# Substitutions in a minibinder against a Hyphomicrobiales decarboxylase

The binder covers a surface of 2-oxo-4-hydroxy-4-carboxy-5-ureidoimidazoline decarboxylase from Hyphomicrobiales that is formed by helices in the enzyme's N-terminal region, a connecting loop and the C-terminal tail. This surface mixes nonpolar side chains with several glutamates. The 63-residue binder meets it with an N-terminal loop and two helices.

Target sequence: MTPRLITEFNALPGGDFAAALAPVWENAGWVAEEVSMGRPFASAAELHEAMLALVKALPEEELLAFLNRHPDLGGADVRAGRVTVESDAEQSSIRLNALTPEQIAEWDGLNASYKARFGFPFILCVRRHHQASALAAIRARLNGTPEGELEAALQEIAWITRYRLADRIADHGIAGL

Starting binder sequence: MSRFRLKNPKVIRFLIRNLRRHLAALARQARDSDDPEVREIIAAVIERIEELAERLREAEREQ

Structure prediction before any mutation:
């Protein structure tokens, strides 16, 4: 995938803008639809900040529903390829789609424990990890507080979506932007 | 459909603030350059700010 200029995204018709950036947010194309109202953006970072502001402004019930649309890390849907192209590429990069039976049992148990305790799946930006550090992360975060884990999940989503935007947007804009 | 999500006044004010920063930068660029594309962008940013300002008034009335 070749990144396009931020100025190209700013110039797209609203429907084309939304379609091009819908994959950035896991099953939440509305984020790209709504953020279109804030164009023009000077950079991927500014666009990302606006998108994140929209998501963080959701009522708690809608925020939890949004979190619950994310797949389990190394879970059955990942192993079966029943996830978005973006999530599949990310989890495959550290071989979470190719776990041994022992690793499957461990991840399934940890994911179930996390979800039972916090009410949403364990979310991690796997581009920042390898298998061992991802496993250490879920073990450590199982000890977190509900408020702390909600903040951690949002921070991880911020990193995930920042990488996905960087895959798509080059920041060579119009002079002065 | 997500049409109701852009109803939080804090988010709308944030978007307006960003666009006003861009408008100031574009105004400076227009003084240094006679580029018709810059004039078109300025007009579009002003229109967007006005649209968001109307949305903000509606959101504040619903508060």
């Amino acid at each position: 995938m070749t990144p396009r200029l931020i100025t190209e995204f700013n110039a797209l018709p609203g429907g084309d803008f939304a379609a091009a950036l819908a994959p950035v947010w896991e099953n939440a194309g509305w984020v790209a639809e709504e953020v279109s109202m804030g164009r023009p953006f000077a950079s991927a970072a500014e666009l990302h900040e606006a998108m994140l502001a929209l998501v963080k402004a959701l009522p708690e019930e809608e925020l939890l529903a949004f979190l619950n649309r994310h797949p389990d890390l190394g879970g059955a849907d990942v192993r079966a390829g029943r996830v978005t192209v973006e999530s599949d590429a990310e989890q495959s990069s550290i071989r979470l789609n190719a776990l041994t039976p022992e690793q499957i049992a461990e991840w399934d148990g940890l994911n179930a424990s996390y979800k039972a305790r916090f009410g949403f799946p364990f979310i991690l930006c796997v581009r920042r990890h390898h298998q061992a550090s991802a496993l250490a992360a879920i073990r450590a975060r199982l000890n977190g507080t509900p408020e702390g884990e909600l903040e951690a999940a949002l921070q991880e989503i911020a990193w995930i979506t920042r990488y996905r935007l960087a895959d798509r947007i080059a920041d060579h804009g119009i002079a002065g932007l | 459909m997500s049409r109701f999500r852009l109803k939080n006044p804090k988010v709308i004010r944030f978007l307006i603030r960003n666009l006003r920063r861009h408008l100031a930068a574009l105004a400076r660029q227009a003084r240094d350059s006679d580029d018709p594309e810059v004039r078109e962008i300025i007009a579009a940013v002003i229109e967007r700010i006005e649209e968001l300002a109307e949305r903000l008034r509606e959101a504040e009335r619903e508060q």

All structures, and all judgments of whether binding rises, falls or holds, come from computation rather than measurement. Each mutant is built on and compared with the reference, the best design so far, which is initially the starting binder.

## Leu6Ile

Leu6, in the binder's loop, makes a backbone hydrogen bond to target Glu34 and rests against target Met37 and Leu54. The isoleucine mutant comes out behind in the prediction. Ile6 keeps these contacts and binder Phe4 reaches target Trp30, but binder Arg5 loses target Trp30, Leu58 and its salt bridge to Glu62. Branching closer to the backbone may rearrange the loop.

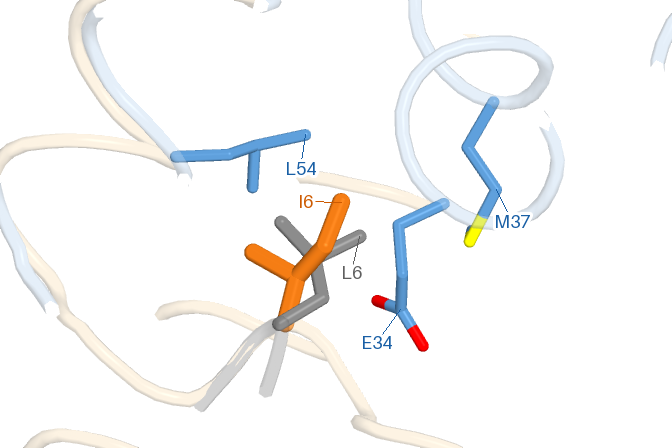
Leu6Ile is shown with the old side chain in gray, the new one in orange, and target Glu34, Met37 and Leu54 in blue. Here and below, any dashes link polar atoms that lie close in one sampled model; the text follows the consensus of the predictions, so the two can differ.

## Asn8Asp

Binder Asn8, also in the loop, touches target Ala57. Aspartate here is predicted to diminish binding sharply, and the mutant cannot be placed reliably on the target. Since the two side chains are nearly the same shape, the likely cause is the lost amide or the added negative charge near an acidic surface.

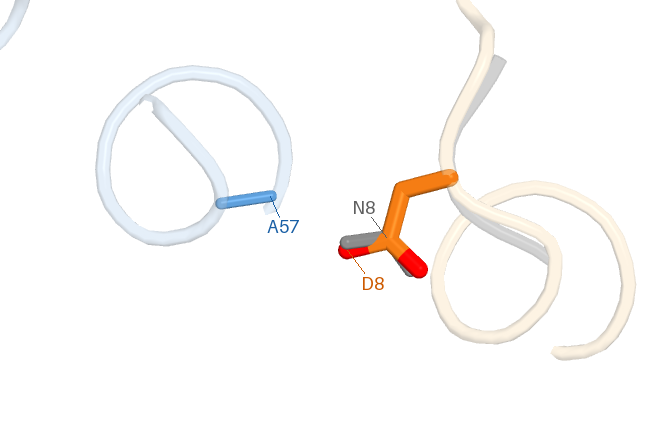
Asn8Asp is overlaid on the reference pose beside target Ala57.

## Leu6Ile and His22Tyr

This mutant combines Leu6Ile, next to target Glu34, Met37 and Leu54, with His22Tyr in the first helix. His22 contacts target Ala42 and Glu46 and hydrogen-bonds to Glu46 and the Pro40 backbone. The pair underperforms by a wide margin in silico and yields no dependable structure. The setback exceeds that of Leu6Ile alone, but it does not reveal how tyrosine would behave by itself.

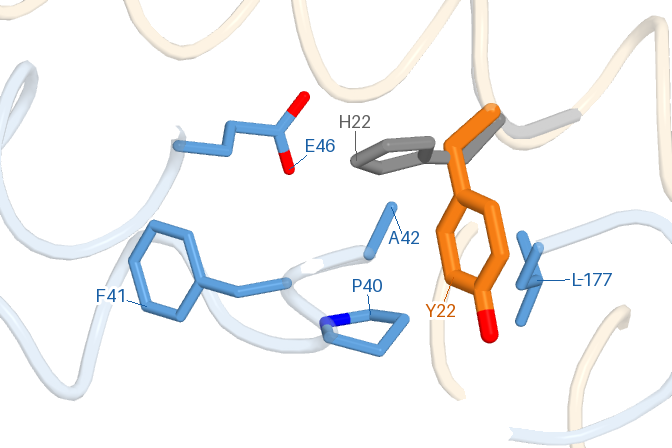
His22Tyr is superimposed on the reference pose among target Pro40, Phe41, Ala42, Glu46 and Leu177.

## Ala25Lys and Arg55Phe

Ala25, in the binder's first helix, has no lasting contact with the target, while Arg55, in the second, lies against target Met37. Together the substitutions are predicted to destabilize the complex. The binding geometry is uncertain, so contacts cannot explain the loss or assign it to either change.

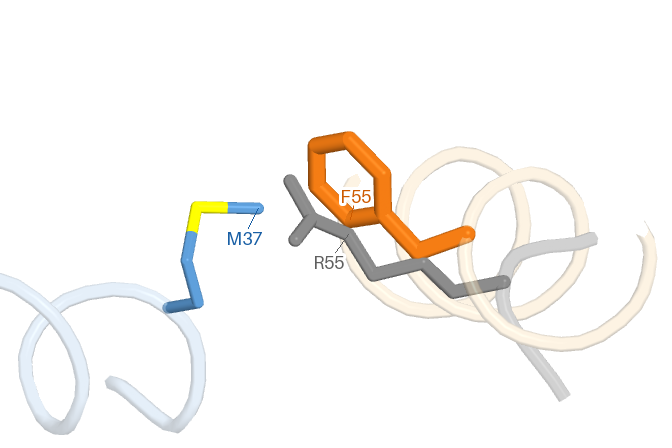
Arg55Phe is shown with target Met37.

## Leu19Ser

Binder Leu19 extends from the first helix to Pro40 in the target's connecting loop. The serine mutant comes out far behind in the prediction, with no well-defined bound position. A small, polar side chain probably cannot replace the nonpolar cover that leucine gives the proline ring.

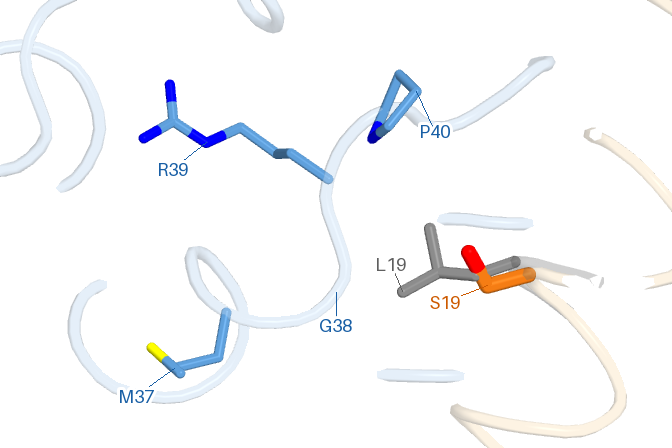
Leu19Ser is laid onto the reference pose near target Met37, Gly38, Arg39 and Pro40.

## Ala25Glu

Glutamate replaces binder Ala25, which has no regular partner on the target. Predicted binding is essentially unchanged, and the reference is kept. Glu25 also finds no partner, and binder Glu51 loses contact with target Met37. The new charge probably stays in solvent, where it costs little.

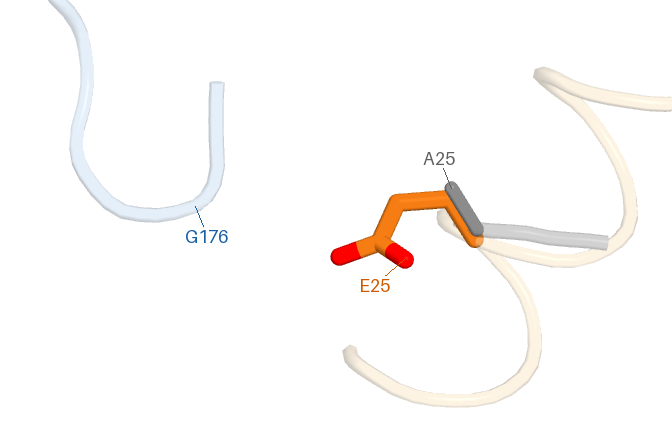
Ala25Glu is shown with target Gly176.

## Leu15Gln

Leu15, in the binder's first helix, sits against target Gly38. Glutamine is predicted to destabilize the complex severely, and no trustworthy arrangement emerges. Because glycine has no side chain, a partner can approach it closely, and a polar amide buried there would likely lose water without gaining enough hydrogen bonds.

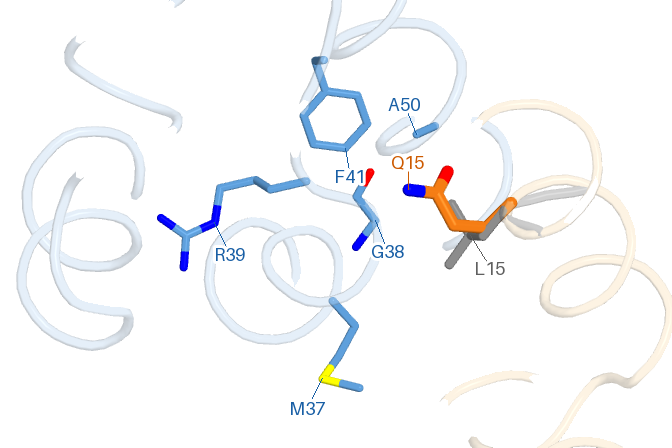
Leu15Gln is overlaid on the reference pose with target Met37, Gly38, Arg39, Phe41 and Ala50.

## Phe14Ala

Phe14, in the binder's first helix, lies across target Glu49 and Ala50. Trimming it to alanine is predicted to diminish binding. Ala14 makes no lasting contact, which suggests that a methyl group is too short to cover this stretch of target helix.

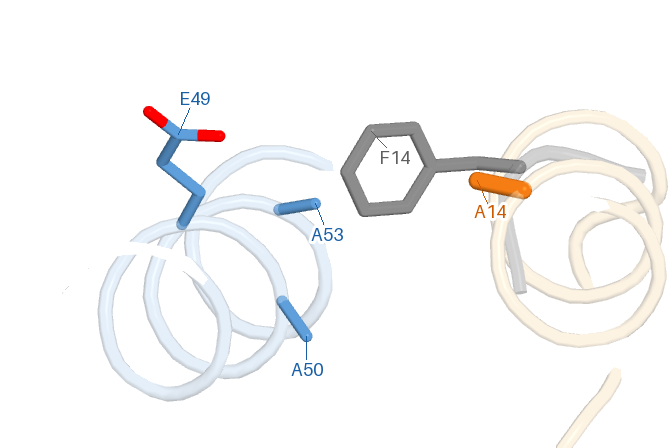
Phe14Ala is shown with target Glu49, Ala50 and Ala53.

## Asn8Ile and Gln29Val

Binder Asn8 touches target Ala57, and Gln29, in the first helix, only grazes target Ile174 and Ala175. With both replaced by branched nonpolar residues, the binder greatly underperforms in silico and its placement is unresolved. The similar result for Asn8Asp suggests that asparagine may help shape the loop, although Gln29Val could also be responsible.

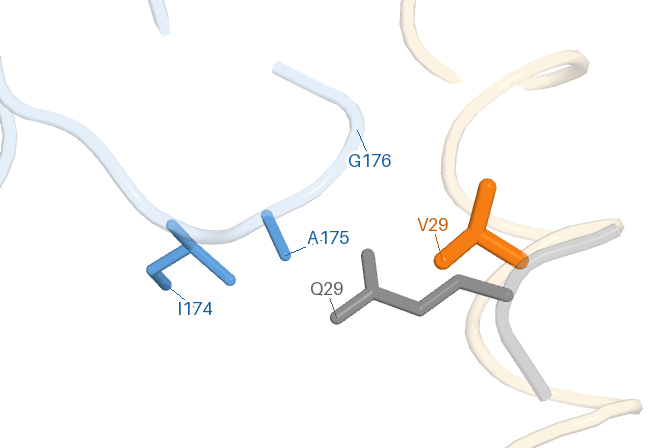
Gln29Val is placed on the reference pose beside target Ile174, Ala175 and Gly176.

## His22Lys and Glu51Tyr

Binder His22 hydrogen-bonds to target Pro40 and Glu46, while Glu51, in the second helix, leans on target Met37. The double substitution is predicted to diminish binding greatly. No reliable complex is available to separate the effects, but a lysine near the target glutamate is evidently not enough in this combination.

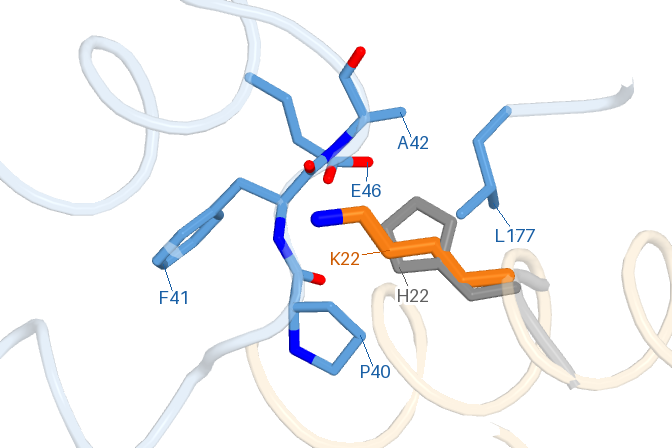
His22Lys is superimposed on the reference pose with target Pro40, Phe41, Ala42, Glu46 and Leu177.

## Ser2His and Arg48Glu

Ser2, in the binder's loop, makes no persistent contact. Arg48, in the second helix, touches target Met37 and lies near the like-charged target Arg39. The mutant falls far behind in the prediction and lacks a clear binding mode, even though the charge reversal should remove a repulsion. The arginine's packing may matter more than that repulsion, but its role is not isolated from Ser2His.

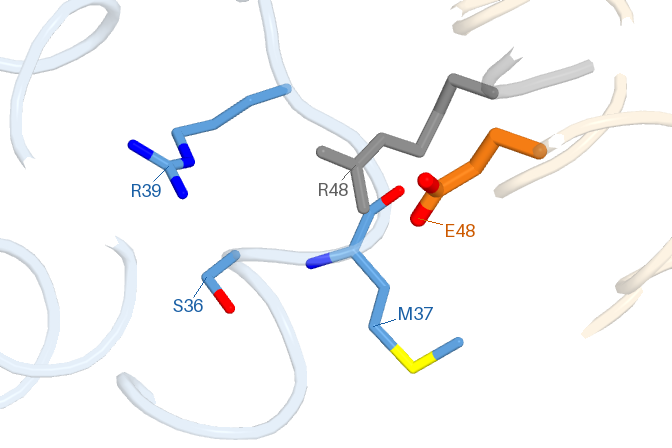
Arg48Glu is shown with target Ser36, Met37 and Arg39.

## Leu15Phe and Asn18Gln

In the binder's first helix, Leu15 contacts target Gly38 and Asn18 contacts target Glu46. Enlarging both is predicted to boost binding substantially, and this mutant becomes the reference.

Phe15 spans target Val35, Met37, Gly38, Ala50 and Leu54, bridging two helices. Gln18 stays against target Glu46 and adds a hydrogen bond to its backbone. Binder Arg48 now lies along target Arg39 and hydrogen-bonds to its backbone. Meanwhile, binder Asn8 leaves target Ala57, and target Glu46 loses its salt bridge with binder Arg21 and its hydrogen bond with binder His22. Broader nonpolar burial and new backbone hydrogen bonds plausibly outweigh these losses, though neither substitution can be credited alone.

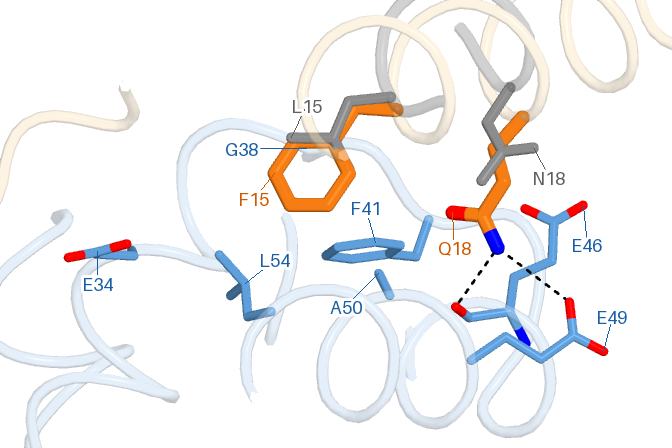
Leu15Phe and Asn18Gln are shown with target Glu34, Gly38, Phe41, Glu46, Glu49, Ala50 and Leu54.

## Val11Ile

Val11, early in the binder's first helix, rests on target Leu54. Isoleucine adds just one carbon, yet comes out far behind in the prediction. It touches target Ala53 and Ala57 as well as Leu54, and binder Ile41 reaches target Ile174. However, binder His22 loses its hydrogen bond to target Pro40, and binder Arg48 no longer lies along target Arg39. The extra bulk may shift the binder and spoil its fit to the target loop.

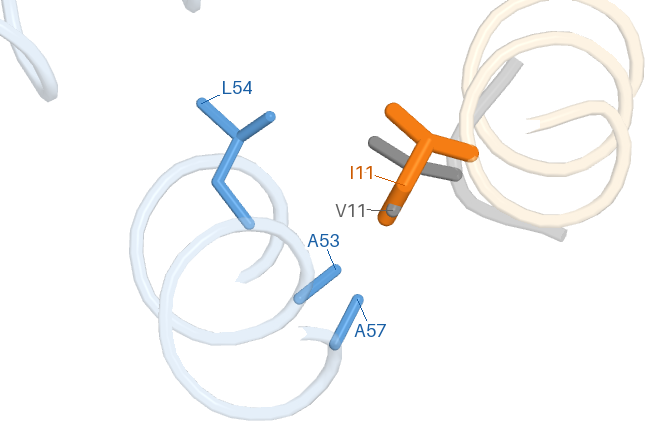
Val11Ile is shown with target Ala53, Leu54 and Ala57.

## His22Tyr

In the current reference, binder His22 sits against target Pro40 and Ala42 and hydrogen-bonds to the Pro40 backbone. The tyrosine mutant outperforms in silico and is carried forward as the reference.

Tyr22 gives up the hydrogen bond but covers target Pro40, Phe41, Ala42 and Leu177. Binder Leu19 regains target Pro40, and binder Ile41 meets target Ile174. The larger ring appears to suit the nonpolar patch between the target's loop and tail. Its earlier poor showing may reflect the accompanying Leu6Ile or the absence of Phe15 and Gln18.

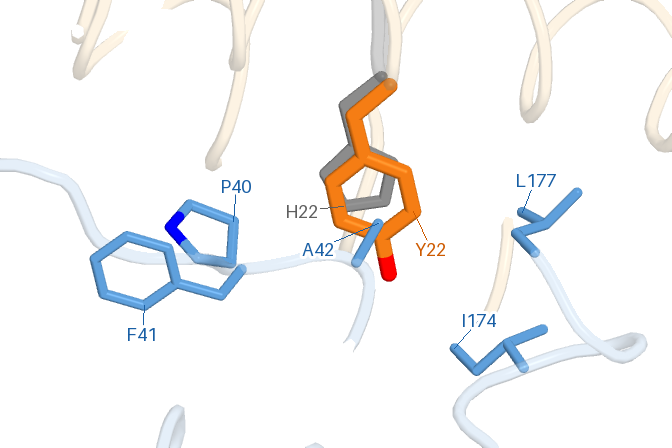
His22Tyr is shown with target Pro40, Phe41, Ala42, Ile174 and Leu177.

## Arg55Ile

Arg55, in the binder's second helix, now only brushes target Met37. Isoleucine comes out about level in the prediction and is not retained. Its contact with Met37 is similarly faint, although binder Arg5 picks up target Trp30 and Leu58. Position 55 seems peripheral in this reference.

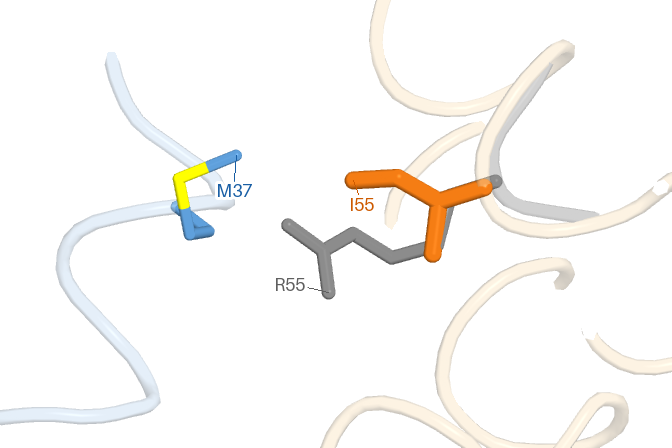
Arg55Ile is shown with target Met37.

## Ala25Met and Leu52Trp

Binder Ala25 now touches target Leu177, while Leu52, in the second helix, just skims target Met37. The two larger side chains are predicted to destabilize the complex. Met25 finds no regular partner, whereas Trp52 lies against target Met37 and hydrogen-bonds to its backbone. Binder Arg5 gains contacts, including a salt bridge to target Glu34, but binder Leu6 loses its hydrogen bond to that residue, and binder Val11 and Phe15 part from target Leu54 and Val35, respectively. The local gains seem to come at the expense of the central fit.

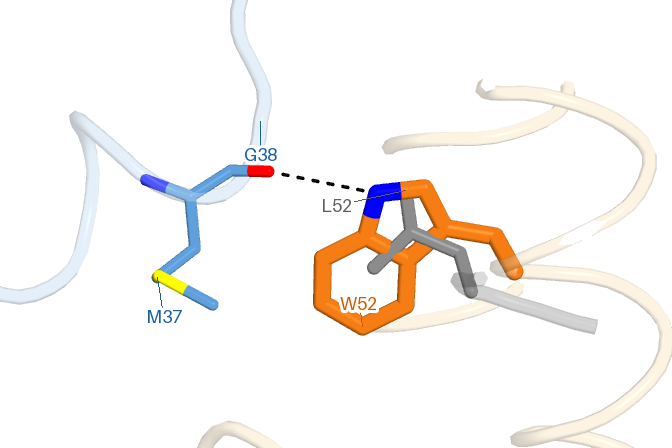
Leu52Trp is shown with target Met37 and Gly38.

## Phe14Trp and Phe15Tyr

Binder Phe14 covers target Glu49, Ala50 and Ala53, and binder Phe15 nestles among target Val35, Met37, Gly38, Ala50 and Leu54. The mutant underperforms severely in silico, with no credible bound structure. A tyrosine hydroxyl may be unwelcome in the nonpolar site, consistent with Leu15Gln, but the bulk of Trp14 could also be responsible.

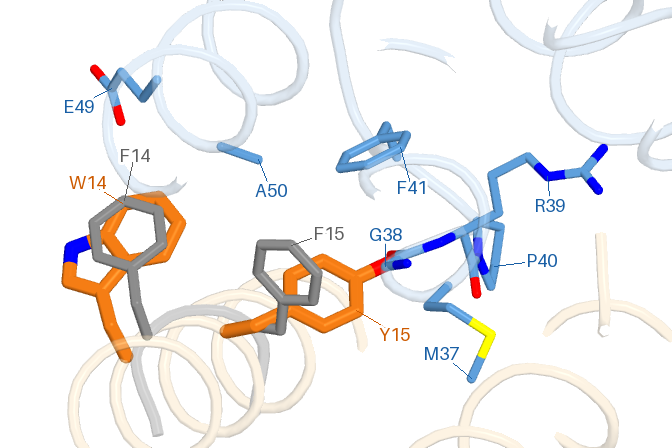
Phe14Trp and Phe15Tyr are overlaid on the reference pose with target Met37, Gly38, Arg39, Pro40, Phe41, Glu49 and Ala50.

## Ala44Leu and Leu52Phe

In the binder's second helix, Ala44 and Leu52 make only glancing contact with target Pro40 and Met37, respectively. This mutant comes out behind in the prediction. Leu44 has no persistent partner, while Phe52 meets target Met37 and Gly38. As in the Leu52Trp mutant, binder Arg5 gains contacts while Leu6, Val11 and Phe15 lose the same interactions. The shared pattern suggests that a large ring at position 52 displaces the binder, although neither mutant isolates it.

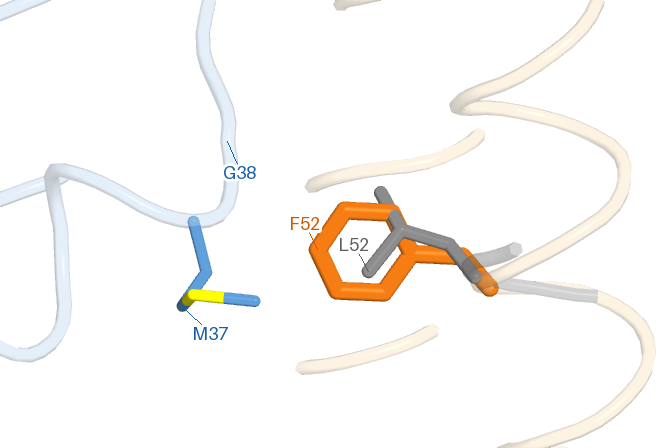
Leu52Phe is shown with target Met37 and Gly38.

## Leu15Phe, Asn18Gln and His22Tyr together

The best design overall carries these three substitutions. It comes out far ahead of the starting binder in the prediction, and its interface is modelled with confidence.

Final binder sequence: MSRFRLKNPKVIRFFIRQLRRYLAALARQARDSDDPEVREIIAAVIERIEELAERLREAEREQ

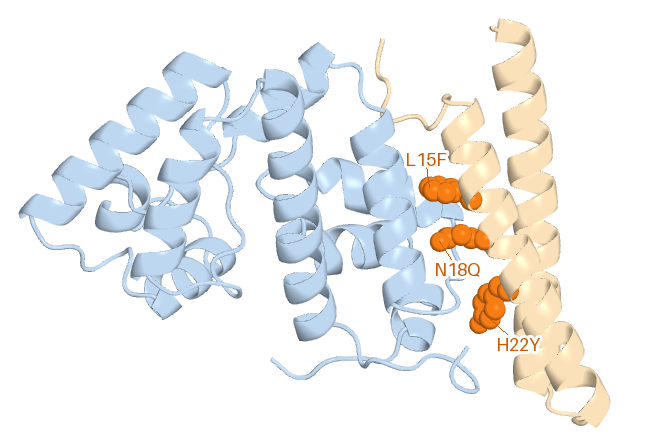
The final complex is shown with the target in pale blue, the binder in pale orange, and the side chains from Leu15Phe, Asn18Gln and His22Tyr as orange spheres.

## What the target wants from a binder

The predictions favor a largely nonpolar face on the binder's first helix. Phenylalanine at position 15 fills the site around target Gly38, phenylalanine at 14 covers target Ala50 and its neighbors, and a compact valine at 11 meets target Leu54. Leucine at 19 and, in this background, tyrosine at 22 cover target Pro40 and the adjoining patch.

The favored polar contacts mostly involve backbone atoms. Binder Gln18 hydrogen-bonds to the backbone of target Glu46, and binder Arg48 to that of target Ser36, Met37 and Arg39. The binder's loop, best left with Leu6 and Asn8, holds target Glu34 through its own backbone, while its Arg3 pairs with target Glu62.

The predictions disfavor polar side chains at binder positions 15 and 19, alanine at 14, extra bulk at 11 and, less certainly, large rings at 52. Positions 25 and 55 each tolerate a single substitution without benefit. Added contacts are expected to help only when the rest of the interface stays well seated.